The antibody in this study covers a face of the iron donor protein CyaY from Myxococcota that is built mainly of β-strands. Small hydrophobic, aromatic and polar side chains share this surface, with loops and a short helical stretch at its margins.

Target sequence: MSEEKLAEAVFERLAAQELHELLEALVDCGEEVDPDLQSGVLTLEFEDGSQYVLNSHRAARQIWMAAEQTAWHFDYQRSTTRWIAVQTGVELRAELSAAMSRKLGATVKLAVTV

Starting Fv: VH: QVQLQQSGPGLVKPSGTLSLTCAVSGASISDGFLWSWVRQSPGRGLEWIGGIYGSGETYYSPSLKSRVTMSVDQPKNQFSLHLTSVTAADTAVYYCARILFGFDYWGQGTLVTVSS VL: DIQLTQSPSSLSVSVGDRVTITCRASQAIDNWFAWYQQKPGKAPKLLLYAVSKLHSGVPSRFSGSGSGTDFTLTISSLQPEDFATYYCQHNEEEYFFGGGTKVEIK

Folding the sequences together gives this model.
């Protein structure tokens, strides 16, 4: 079975679910970061005032992330139910935790809550 | 700190080619941002011309597509604009800028005058 | 194509005034929406992205709101450095700017 483009409504639900689960994992991770999810945009504010940002891009059927000077585009992979970076092939939570680890100078692990 | 530094001539003859280059420091051009050109003419607002990813994939404004090409030079961390067959209507201040959620870094701007 | 209509096209205000600028899209859009400030002779400066999120270093007197077709930039108490032209932008697939709103001293 080939992977078909997600219907808009399906994409919206899956992306919203991922951002909500990321918020929960970020609250639970115990790191000094201020996560906030408003109007479908997840932001992570650090002590120095810098931010990481994640938003869903409806036309592309992707989640887009900015972390400092780096941007990622994530496709949903139905076979694994994970969001995969087009640029690297790496899963979203792995990319985010790696970026946070570089920022904070400590290993960050993001728990799966679903 | 990300900085965008523009270079290129500010005077172009009618029917000639407008050519500008943007040098990027503090970030890699191969990052997932769309590296763009935006112009602003007197009496008009801002107009997006097009953009290029570090991969070389291009997106052009439909109104300019037939006259625009863009390229990246990954070793030099630069991207360039070429606009052919210019007329007085192409006289504008040209900016390079990058975008993901908004145009967060801009070049200094180059006034390009098309004079007969 | 999506058209963005800003209103007013200009306004004369005094320091301390509350300023409201609106931007209306010709069709419903999502939260891929930004506001810019431009002073004469300078490149535009990003103020807000994703409708309401402040860009780094932007004072909290700036705020954004809206959804669907109607979006608003508010300056709660205008400062001398806020006299400028303001542009809205939709930036999901194509990058359309509004025509601008000039905020000038009364």
């Amino acid at each position: 079975m080939s992977e078909e483009k997600l219907a808009e409504a399906v994409f919206e639900r899956l992306a919203a679910q991922e951002l909500h689960e990321l918020l929960e994992a970020l609250v639970d991770c115990g790191e000094e970061v201020d996560p906030d999810l408003q109007s479908g945009v997840l932001t992570l504010e650090f002590e120095d005032g810098s931010q990481y940002v994640l938003n869903s891009h409806r036309a592309a059927r992707q989640i887009w992330m900015a972390a400092e000077q780096t941007a990622w585009h994530f496709d949903y992979q139905r076979s694994t139910t994970r969001w995969i970076a087009v640029q690297t092939g790496v899963e979203l939570r792995a990319e985010l935790s790696a970026a946070m680890s570089r920022k904070l100078g400590a290993t960050v692990k993001l728990a799966v809550t679903v | 700190q990300v900085q965008l530094q523009q270079s290129g001539p500010g005077l172009v003859k009618p029917s000639g080619t407008l050519s500008l280059t943007c040098a990027v420091s503090g970030a890699s051009i191969s990052d997932g941002f769309l590296w763009s050109w935006v112009r602003q003419s007197p009496g008009r607002g801002l107009e997006w011309i097009g953009g290029i990813y570090g991969s070389g994939e291009t997106y052009y404004s439909p109104s300019l597509k037939s006259r625009v090409t863009m390229s990246v030079d990954q070793p030099k961390n630069q991207f360039s604009l070429h606009l052919t067959s210019v007329t007085a209507a192409d006289t504008a201040v040209y900016y390079c800028a990058r975008i993901l959620f908004g145009f967060d870094y801009w070049g200094q701007g180059t006034l390009v005058t098309v004079s007969s | 194509d999506i058209q963005l209509t800003q209103s007013p096209s200009s306004l004369s205000v005094s320091v301390g005034d509350r300023v409201t600028i609106t931007c209306r899209a010709s069709q419903a859009i999502d939260n891929w929406f930004a506001w810019y400030q431009q002073k004469p002779g300078k490149a535009p400066k990003l103020l807000l992205y994703a409708v309401s999120k402040l860009h780094s270093g932007v004072p909290s007197r700036f705020s954004g709101s809206g959804s669907g077709t109607d979006f608003t930039l508010t300056i709660s108490s205008l400062q001398p450095e806020d006299f400028a032209t303001y542009y809205c932008q939709h930036n999901e697939e194509e990058y359309f700017f509004g025509g601008g709103t000039k905020v000038e001293i009364k």

All structures and effects come from a structure prediction model, and nothing is measured in the laboratory. Numbering runs sequentially along each chain, not by an antibody convention. Binder residues are marked VH or VL, and unmarked residues belong to the target. Each mutant is made from, and compared with, the best design so far, called the incumbent.

When VH F33L and VL Y49R are applied, predicted contact with the target weakens greatly. In the starting design, VH Phe33 of CDR-H1 rests on Ala71, while the framework residue VL Tyr49 lies against Val53 and hydrogen-bonds to Gln51. The mutant cannot be placed reliably on the target, and the loss of either ring could be responsible.

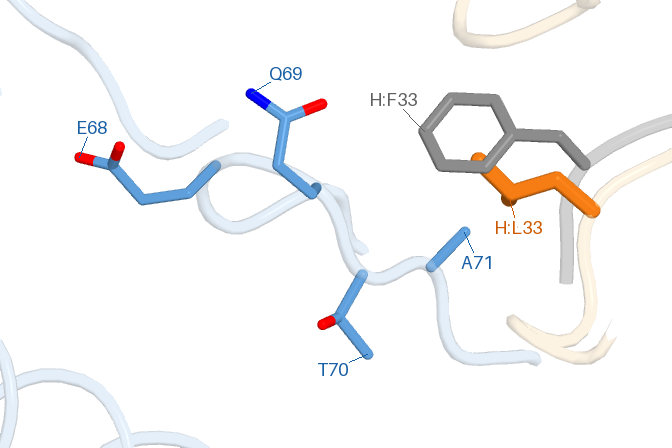
VH F33L, overlaid on the earlier pose near Glu68, Gln69, Thr70 and Ala71, with the old side chain gray, the new one orange and target residues blue. Throughout, dashed lines are the polar contacts of just the one model drawn; only those that persist from model to model count as bonds in the text.

According to the prediction, VH L100A with VL W32T makes the binder far worse at holding the target. VH Leu100 of CDR-H3 covers Trp64, Ala66 and Ala71. VL Trp32 of CDR-L1 spans Asn55, Ser56, His57 and Trp64 and hydrogen-bonds to the Ser56 backbone. The smaller replacements probably leave Trp64 poorly covered, though no dependable complex emerges.

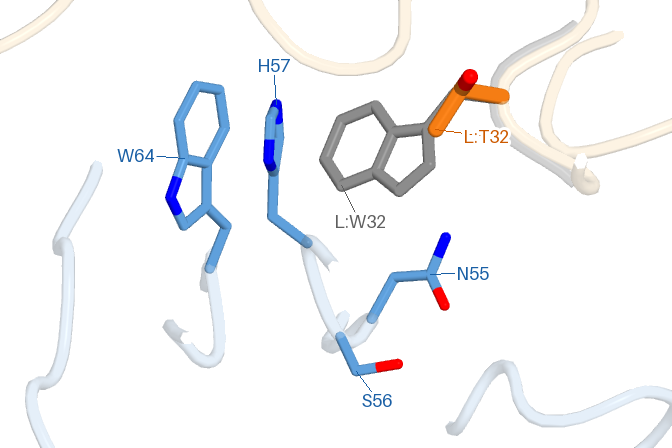
VL W32T, overlaid on the earlier pose beside Asn55, Ser56, His57 and Trp64.

Carrying VH Y53P and VH R98F, the binder is severely impaired in modelled binding relative to the incumbent. VH Tyr53 of CDR-H2 leans on His73, whereas VH Arg98 only grazes Gln69. The mutant's placement is uncertain. Proline may bend its loop, or phenylalanine may disturb the base of CDR-H3.

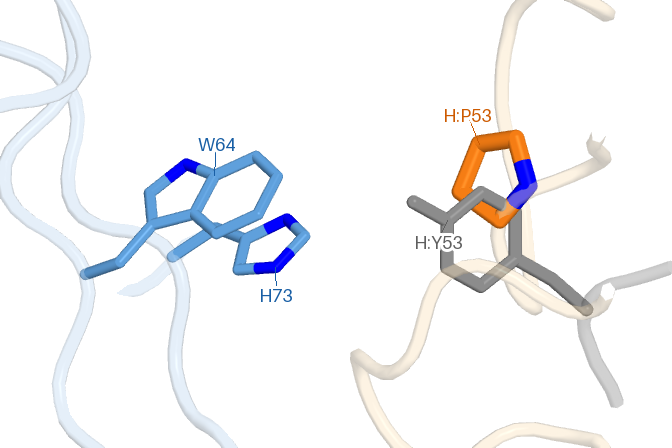
VH Y53P with Trp64 and His73.

For VH L100R with VL Y49I, the model reports greatly impaired binding. Arginine brings a charge to the nonpolar patch that VH Leu100 occupies, and isoleucine cannot make the hydrogen bond from VL Tyr49 to Gln51. Both are plausible costs, but no credible complex is available to check them.

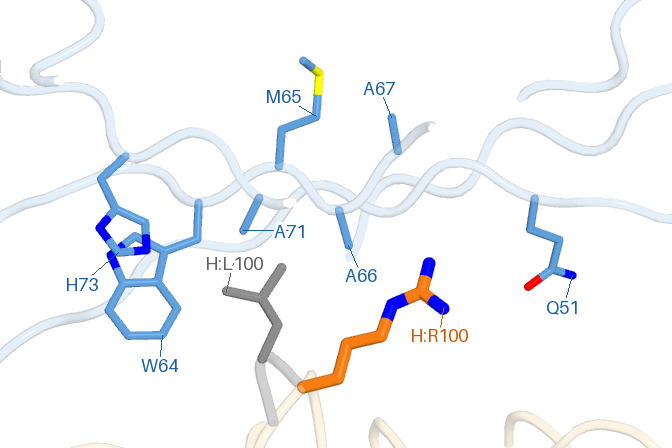
VH L100R near Trp64, Ala66, Ala71 and His73.

The mutant with VL N31T and VL W32Y is expected to be far less able to bind the target. VL Asn31 hydrogen-bonds to Asn55 and the Ser39 backbone, a reach that threonine may lack. Tyrosine remains aromatic but has neither the breadth nor the ring NH of tryptophan. The model again finds no convincing arrangement.

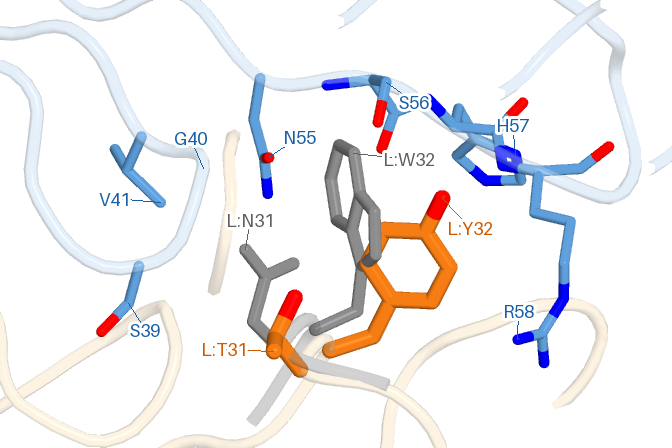
VL N31T and W32Y, overlaid on the earlier pose near Ser39, Asn55, Ser56 and His57.

When VH D31L and VH L100F are applied, contact with the target should strengthen. VH Asp31 merely brushes Gln69 and Thr70, whereas VH Leu31 forms a backbone-to-backbone hydrogen bond with Ala71. VH Phe100 keeps the contacts with Trp64, Ala66 and Ala71 and extends to Met65 and His73. A flat ring seems suited to this patch of small and aromatic residues, although the credit cannot be divided. Both mutations enter the incumbent.

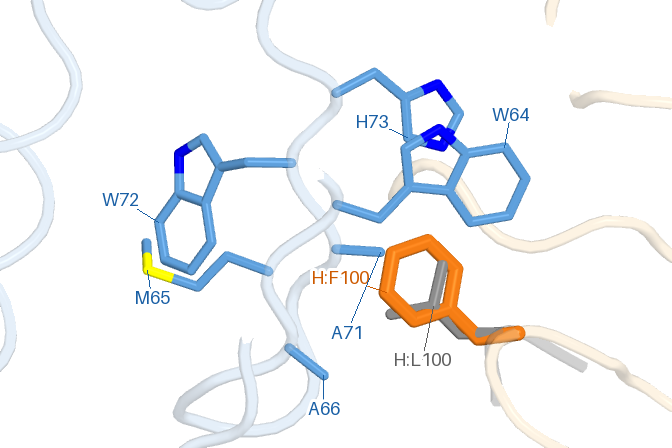
VH L100F among Trp64, Met65, Ala66, Ala71 and His73.

According to the prediction, VH F33S with VH Y105L leaves the binder much worse at holding the target. VH Phe33 now lies along Gln69, Thr70 and Ala71, while VH Tyr105 is only marginally in touch with Gln69. The mutant has no trustworthy placement. Exchanging the well-seated ring for a small polar group is the likelier cause.

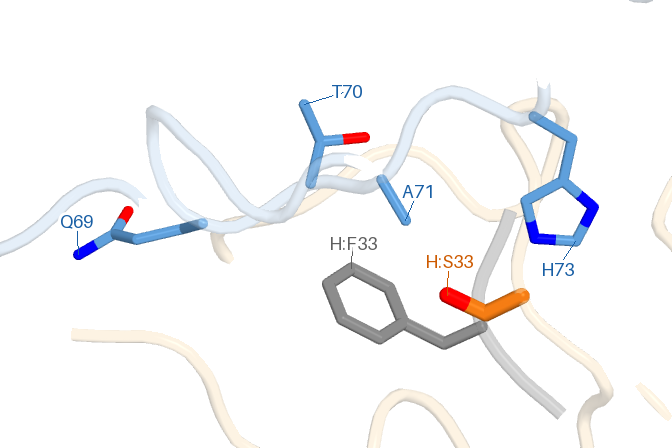
VH F33S beside Gln69, Thr70, Ala71 and His73.

Carrying VH L31N and VL E93D, the binder improves on the incumbent in predicted binding. VH Asn31 retains the backbone bond to Ala71, settles against Gln69 and hydrogen-bonds to that residue's backbone, which a leucine side chain cannot do. VL Asp93 of CDR-L3 touches Ala59 just as glutamate did. The visible gain thus lies with the asparagine, though it is not tested alone. Both mutations are kept.

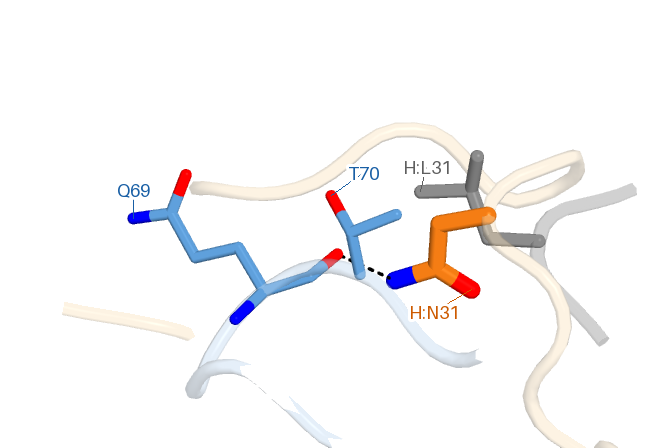
VH L31N with Gln69 and Thr70.

For VL N31A with VL D93E, the model gives sharply impaired binding. VL Ala31 loses the hydrogen bonds to Ser39 and Asn55 and scarcely reaches the latter. VL Glu93 still meets Ala59, as it did in earlier incumbents, so the missing amide is the more probable explanation.

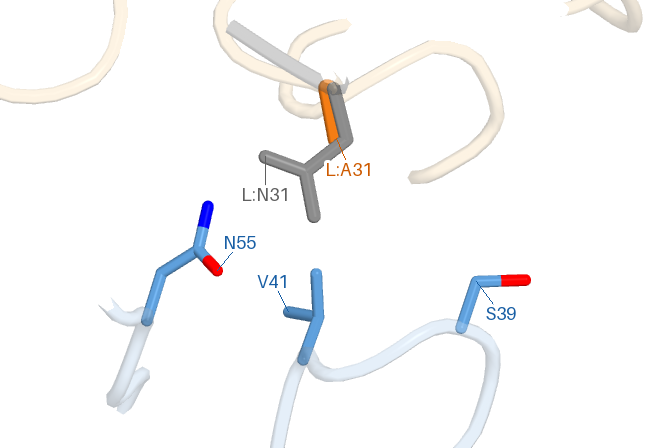
VL N31A near Ser39, Val41 and Asn55.

The mutant with VH F33T and VL K53R is predicted to be much less able to bind. In CDR-L2, VL Arg53 preserves the lysine's salt bridge to Asp36 and its contact with Val41, adding Thr43 and a hydrogen bond to the Val41 backbone. VH Thr33, however, withdraws from Gln69 and Thr70 and only skims Ala71. VH Asn31 also stops resting on Gln69, while VH Gly32 gains a backbone bond to His73. The added polar contacts apparently cannot make up for the ring.

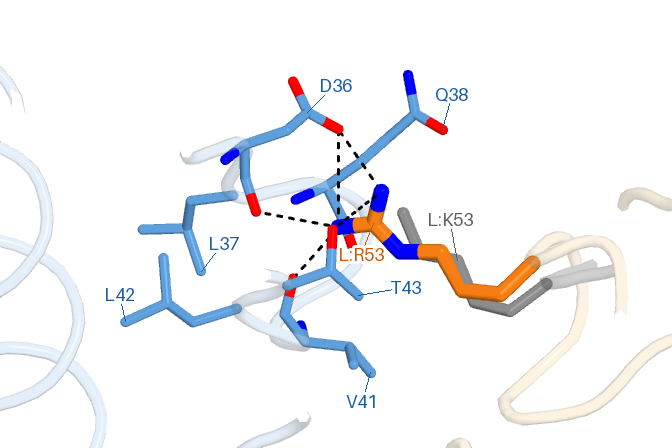
VL K53R with Asp36, Val41 and Thr43.

When VH F33Y and VL E92Q are applied, contact with the target should weaken. VH Tyr33 keeps Thr70 and Ala71, but neither it nor VH Asn31 lies against Gln69, and VH Gly32 again bonds to His73. VL Gln92 of CDR-L3 retains the glutamate's hydrogen bonds along His57, Arg58 and Ala59 and adds one to His57, yet no longer rests against Arg58. Losing a negative charge beside that arginine may contribute.

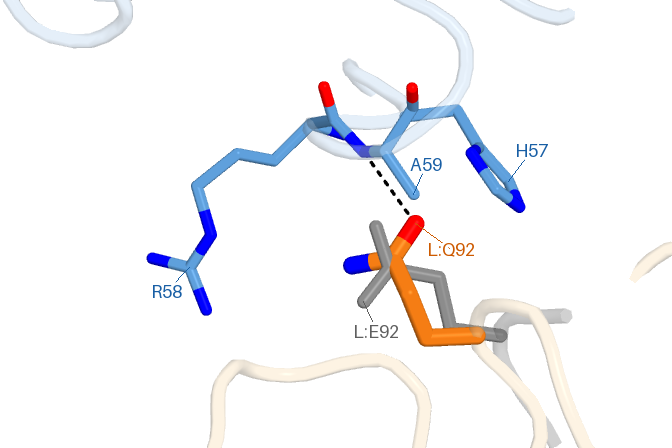
VL E92Q beside His57, Arg58 and Ala59.

According to the prediction, VH F33Y with VH F100P makes the binder worse at holding the target. This time VH Tyr33 keeps all the phenylalanine's partners. VH Pro100 still touches Trp64 and Ala71 but gives up Met65, Ala66 and His73, while VL Ser56 gains a hydrogen bond to the Gly49 backbone. Reduced coverage by proline is a reasonable explanation, although the tyrosine may share the cost.

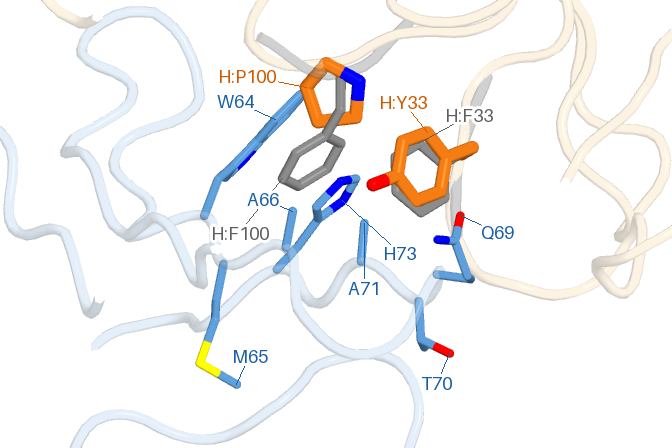
VH F33Y and F100P with Trp64, Met65, Ala66, Gln69, Thr70, Ala71 and His73.

Carrying VH F33L and VL W32L, the binder falls far below the incumbent in computed binding. Leucine is hydrophobic, but it offers neither a flat face for Thr70 and Ala71 nor the tryptophan's hydrogen bond to Ser56. No reliable complex is obtained, which suggests that hydrophobicity alone is insufficient at one or both sites.

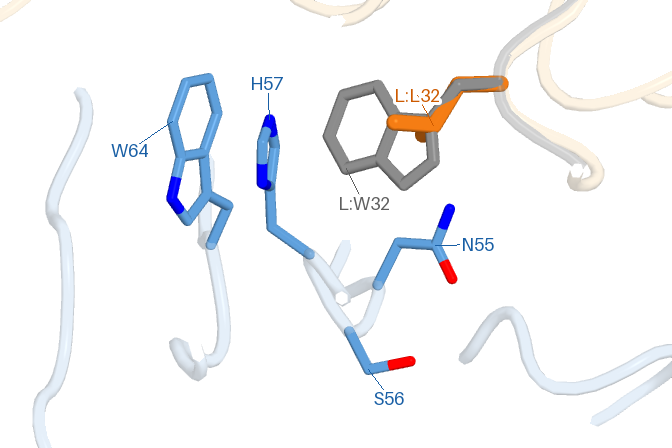
VL W32L, overlaid on the earlier pose by Asn55, Ser56, His57 and Trp64.

For VH G32R with VL K53L, the model reports improved binding. VH Gly32 makes only glancing contact, whereas VH Arg32 hydrogen-bonds to the Ala71 backbone, bonds to His73 through its own backbone and lies against Gln87. VL Leu53 trades the Asp36 salt bridge and Val41 for Thr43 and Val53, a surface suited to a nonpolar side chain. VH Asn31 loses its ties to Gln69 and Ala71, so these, like the salt bridge, appear dispensable here. The pair joins the incumbent.

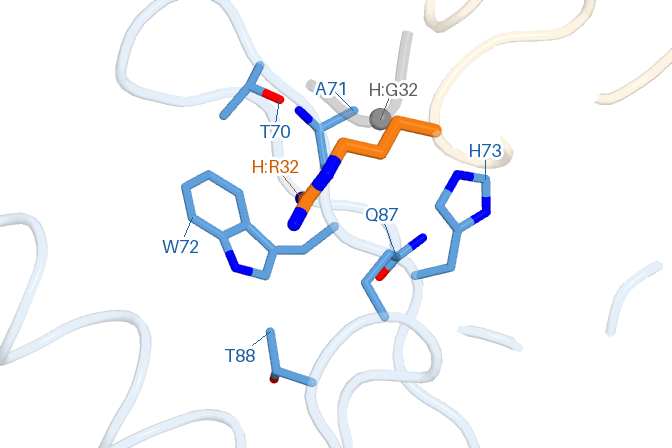
VH G32R near Ala71, His73 and Gln87.

The mutant with VH F33G and VL Y49F is expected to be far less able to bind the target. Glycine removes the ring covering Thr70 and Ala71. VL Tyr49 by now only rests on Val53, a role phenylalanine could plausibly fill. Suspicion therefore falls on the glycine, though the mutant's placement is too uncertain to confirm it.

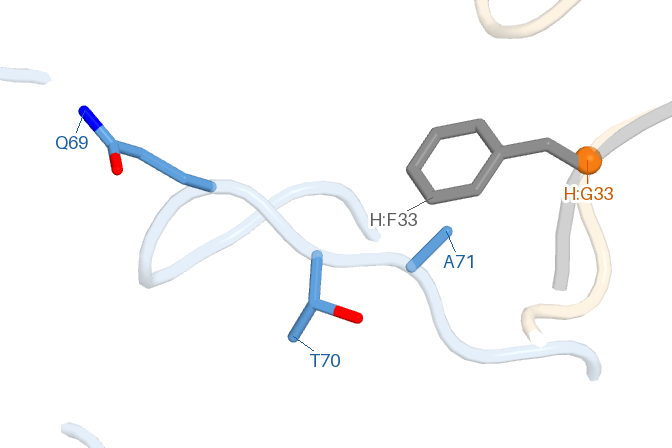
VH F33G, overlaid on the earlier pose near Gln69, Thr70 and Ala71.

When VH F100W and VL D30Q are applied, contact with the target should persist about unchanged. VH Trp100 keeps only Ala66 among the phenylalanine's partners but hydrogen-bonds to the Thr70 backbone. VL Gln30 of CDR-L1 replaces a salt bridge to Arg58 with simple contact. Nearby, VH Phe101 trades Asn55 for Met65, VL Glu92 gains Ala59, VH Arg32 loses its His73 bond and VH Phe33 leaves Ala71. The contacts do not readily explain the even result, and the incumbent stays.

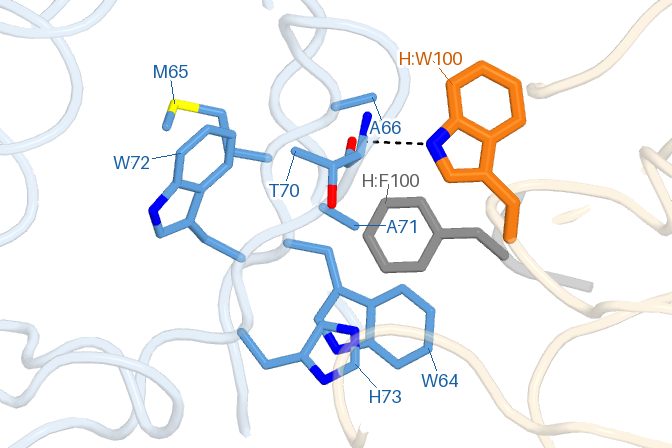
VH F100W among Trp64, Ala66, Thr70, Ala71 and His73.

According to the prediction, VL D30E with VL W32L makes the binder far worse at holding the target. VL Glu30 keeps the Arg58 salt bridge but approaches the like-charged Glu12. VL Leu32 touches only His57, abandoning Asn55, Ser56 and Trp64. VL Glu92 gains contact with Ala59 but loses its bond to the Arg58 backbone. Lost coverage and charge repulsion may both count.

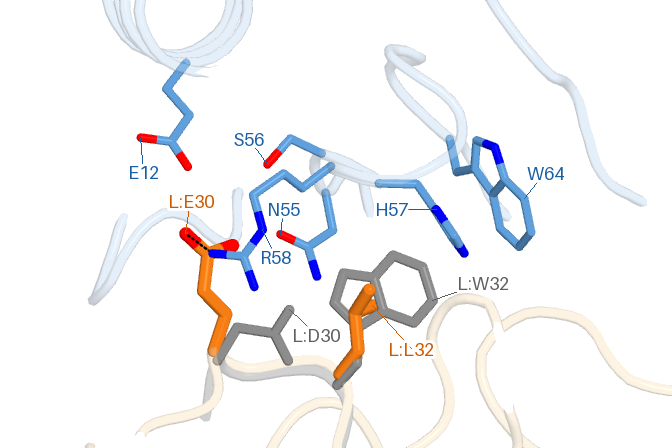
VL D30E and W32L with Glu12, Asn55, Ser56, His57, Arg58 and Trp64.

Carrying VH N31F and VH R32H, the binder is greatly impaired in predicted binding relative to the incumbent. VH Phe31 reaches Thr70, where the asparagine only brushed His73 and Gln87, and VL Glu92 again picks up Ala59. VH His32 lies against His73 and Gln87 but lacks the arginine's hydrogen bonds. Their loss may matter, but glycine was tolerated here earlier, so the contacts do not fully explain so large a fall.

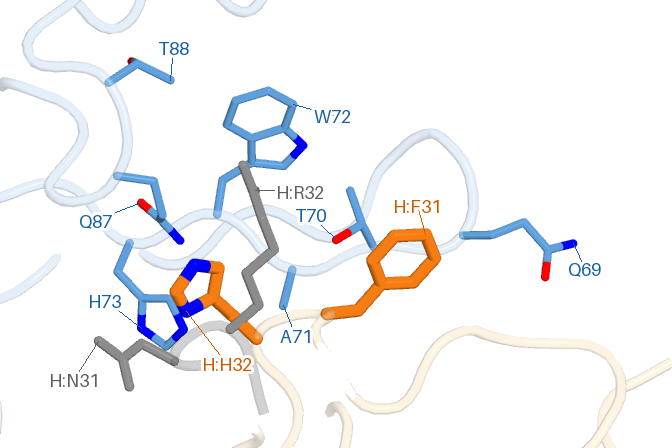
VH N31F and R32H near Thr70, Ala71, His73 and Gln87.

The best design overall carries VH D31N, G32R and L100F with VL K53L and E93D. Its interface is modelled with confidence, and its predicted binding is far better than that of the starting Fv.

Final Fv: VH: QVQLQQSGPGLVKPSGTLSLTCAVSGASISNRFLWSWVRQSPGRGLEWIGGIYGSGETYYSPSLKSRVTMSVDQPKNQFSLHLTSVTAADTAVYYCARIFFGFDYWGQGTLVTVSS VL: DIQLTQSPSSLSVSVGDRVTITCRASQAIDNWFAWYQQKPGKAPKLLLYAVSLLHSGVPSRFSGSGSGTDFTLTISSLQPEDFATYYCQHNEDEYFFGGGTKVEIK

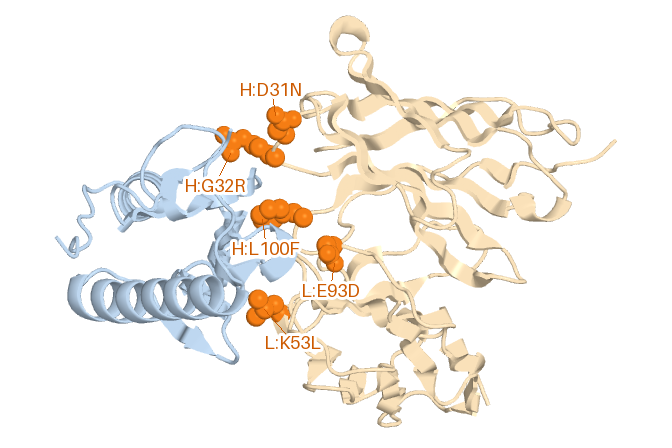
The whole final complex, with the target pale blue, the binder pale orange and side chains that differ from the start as orange spheres.

Because the mutations come in pairs, preferences at single positions remain inferences. The predictions favor an aromatic core around Trp64, Ala66 and Ala71: phenylalanine at VH 33, phenylalanine or possibly tryptophan at VH 100, and tryptophan at VL 32. VH Phe101, never varied, completes this cover, and VL Tyr49 rests on Val53.

Around that core they favor hydrogen bonds to the target's backbone, from VL Asn31 to Ser39, from VH Arg32 to Ala71, and from VL Glu92 to Arg58 and Ala59. Acidic residues at VL 30 and 92 complement Arg58, although the salt bridge from VL 30 appears expendable. Leucine at VL 53 suits Thr43 and Val53.

The models argue against shrinking the rings at VH 33 and VL 32, putting alanine, proline or arginine at VH 100, removing the amide at VL 31, and extending an acidic side chain toward Glu12.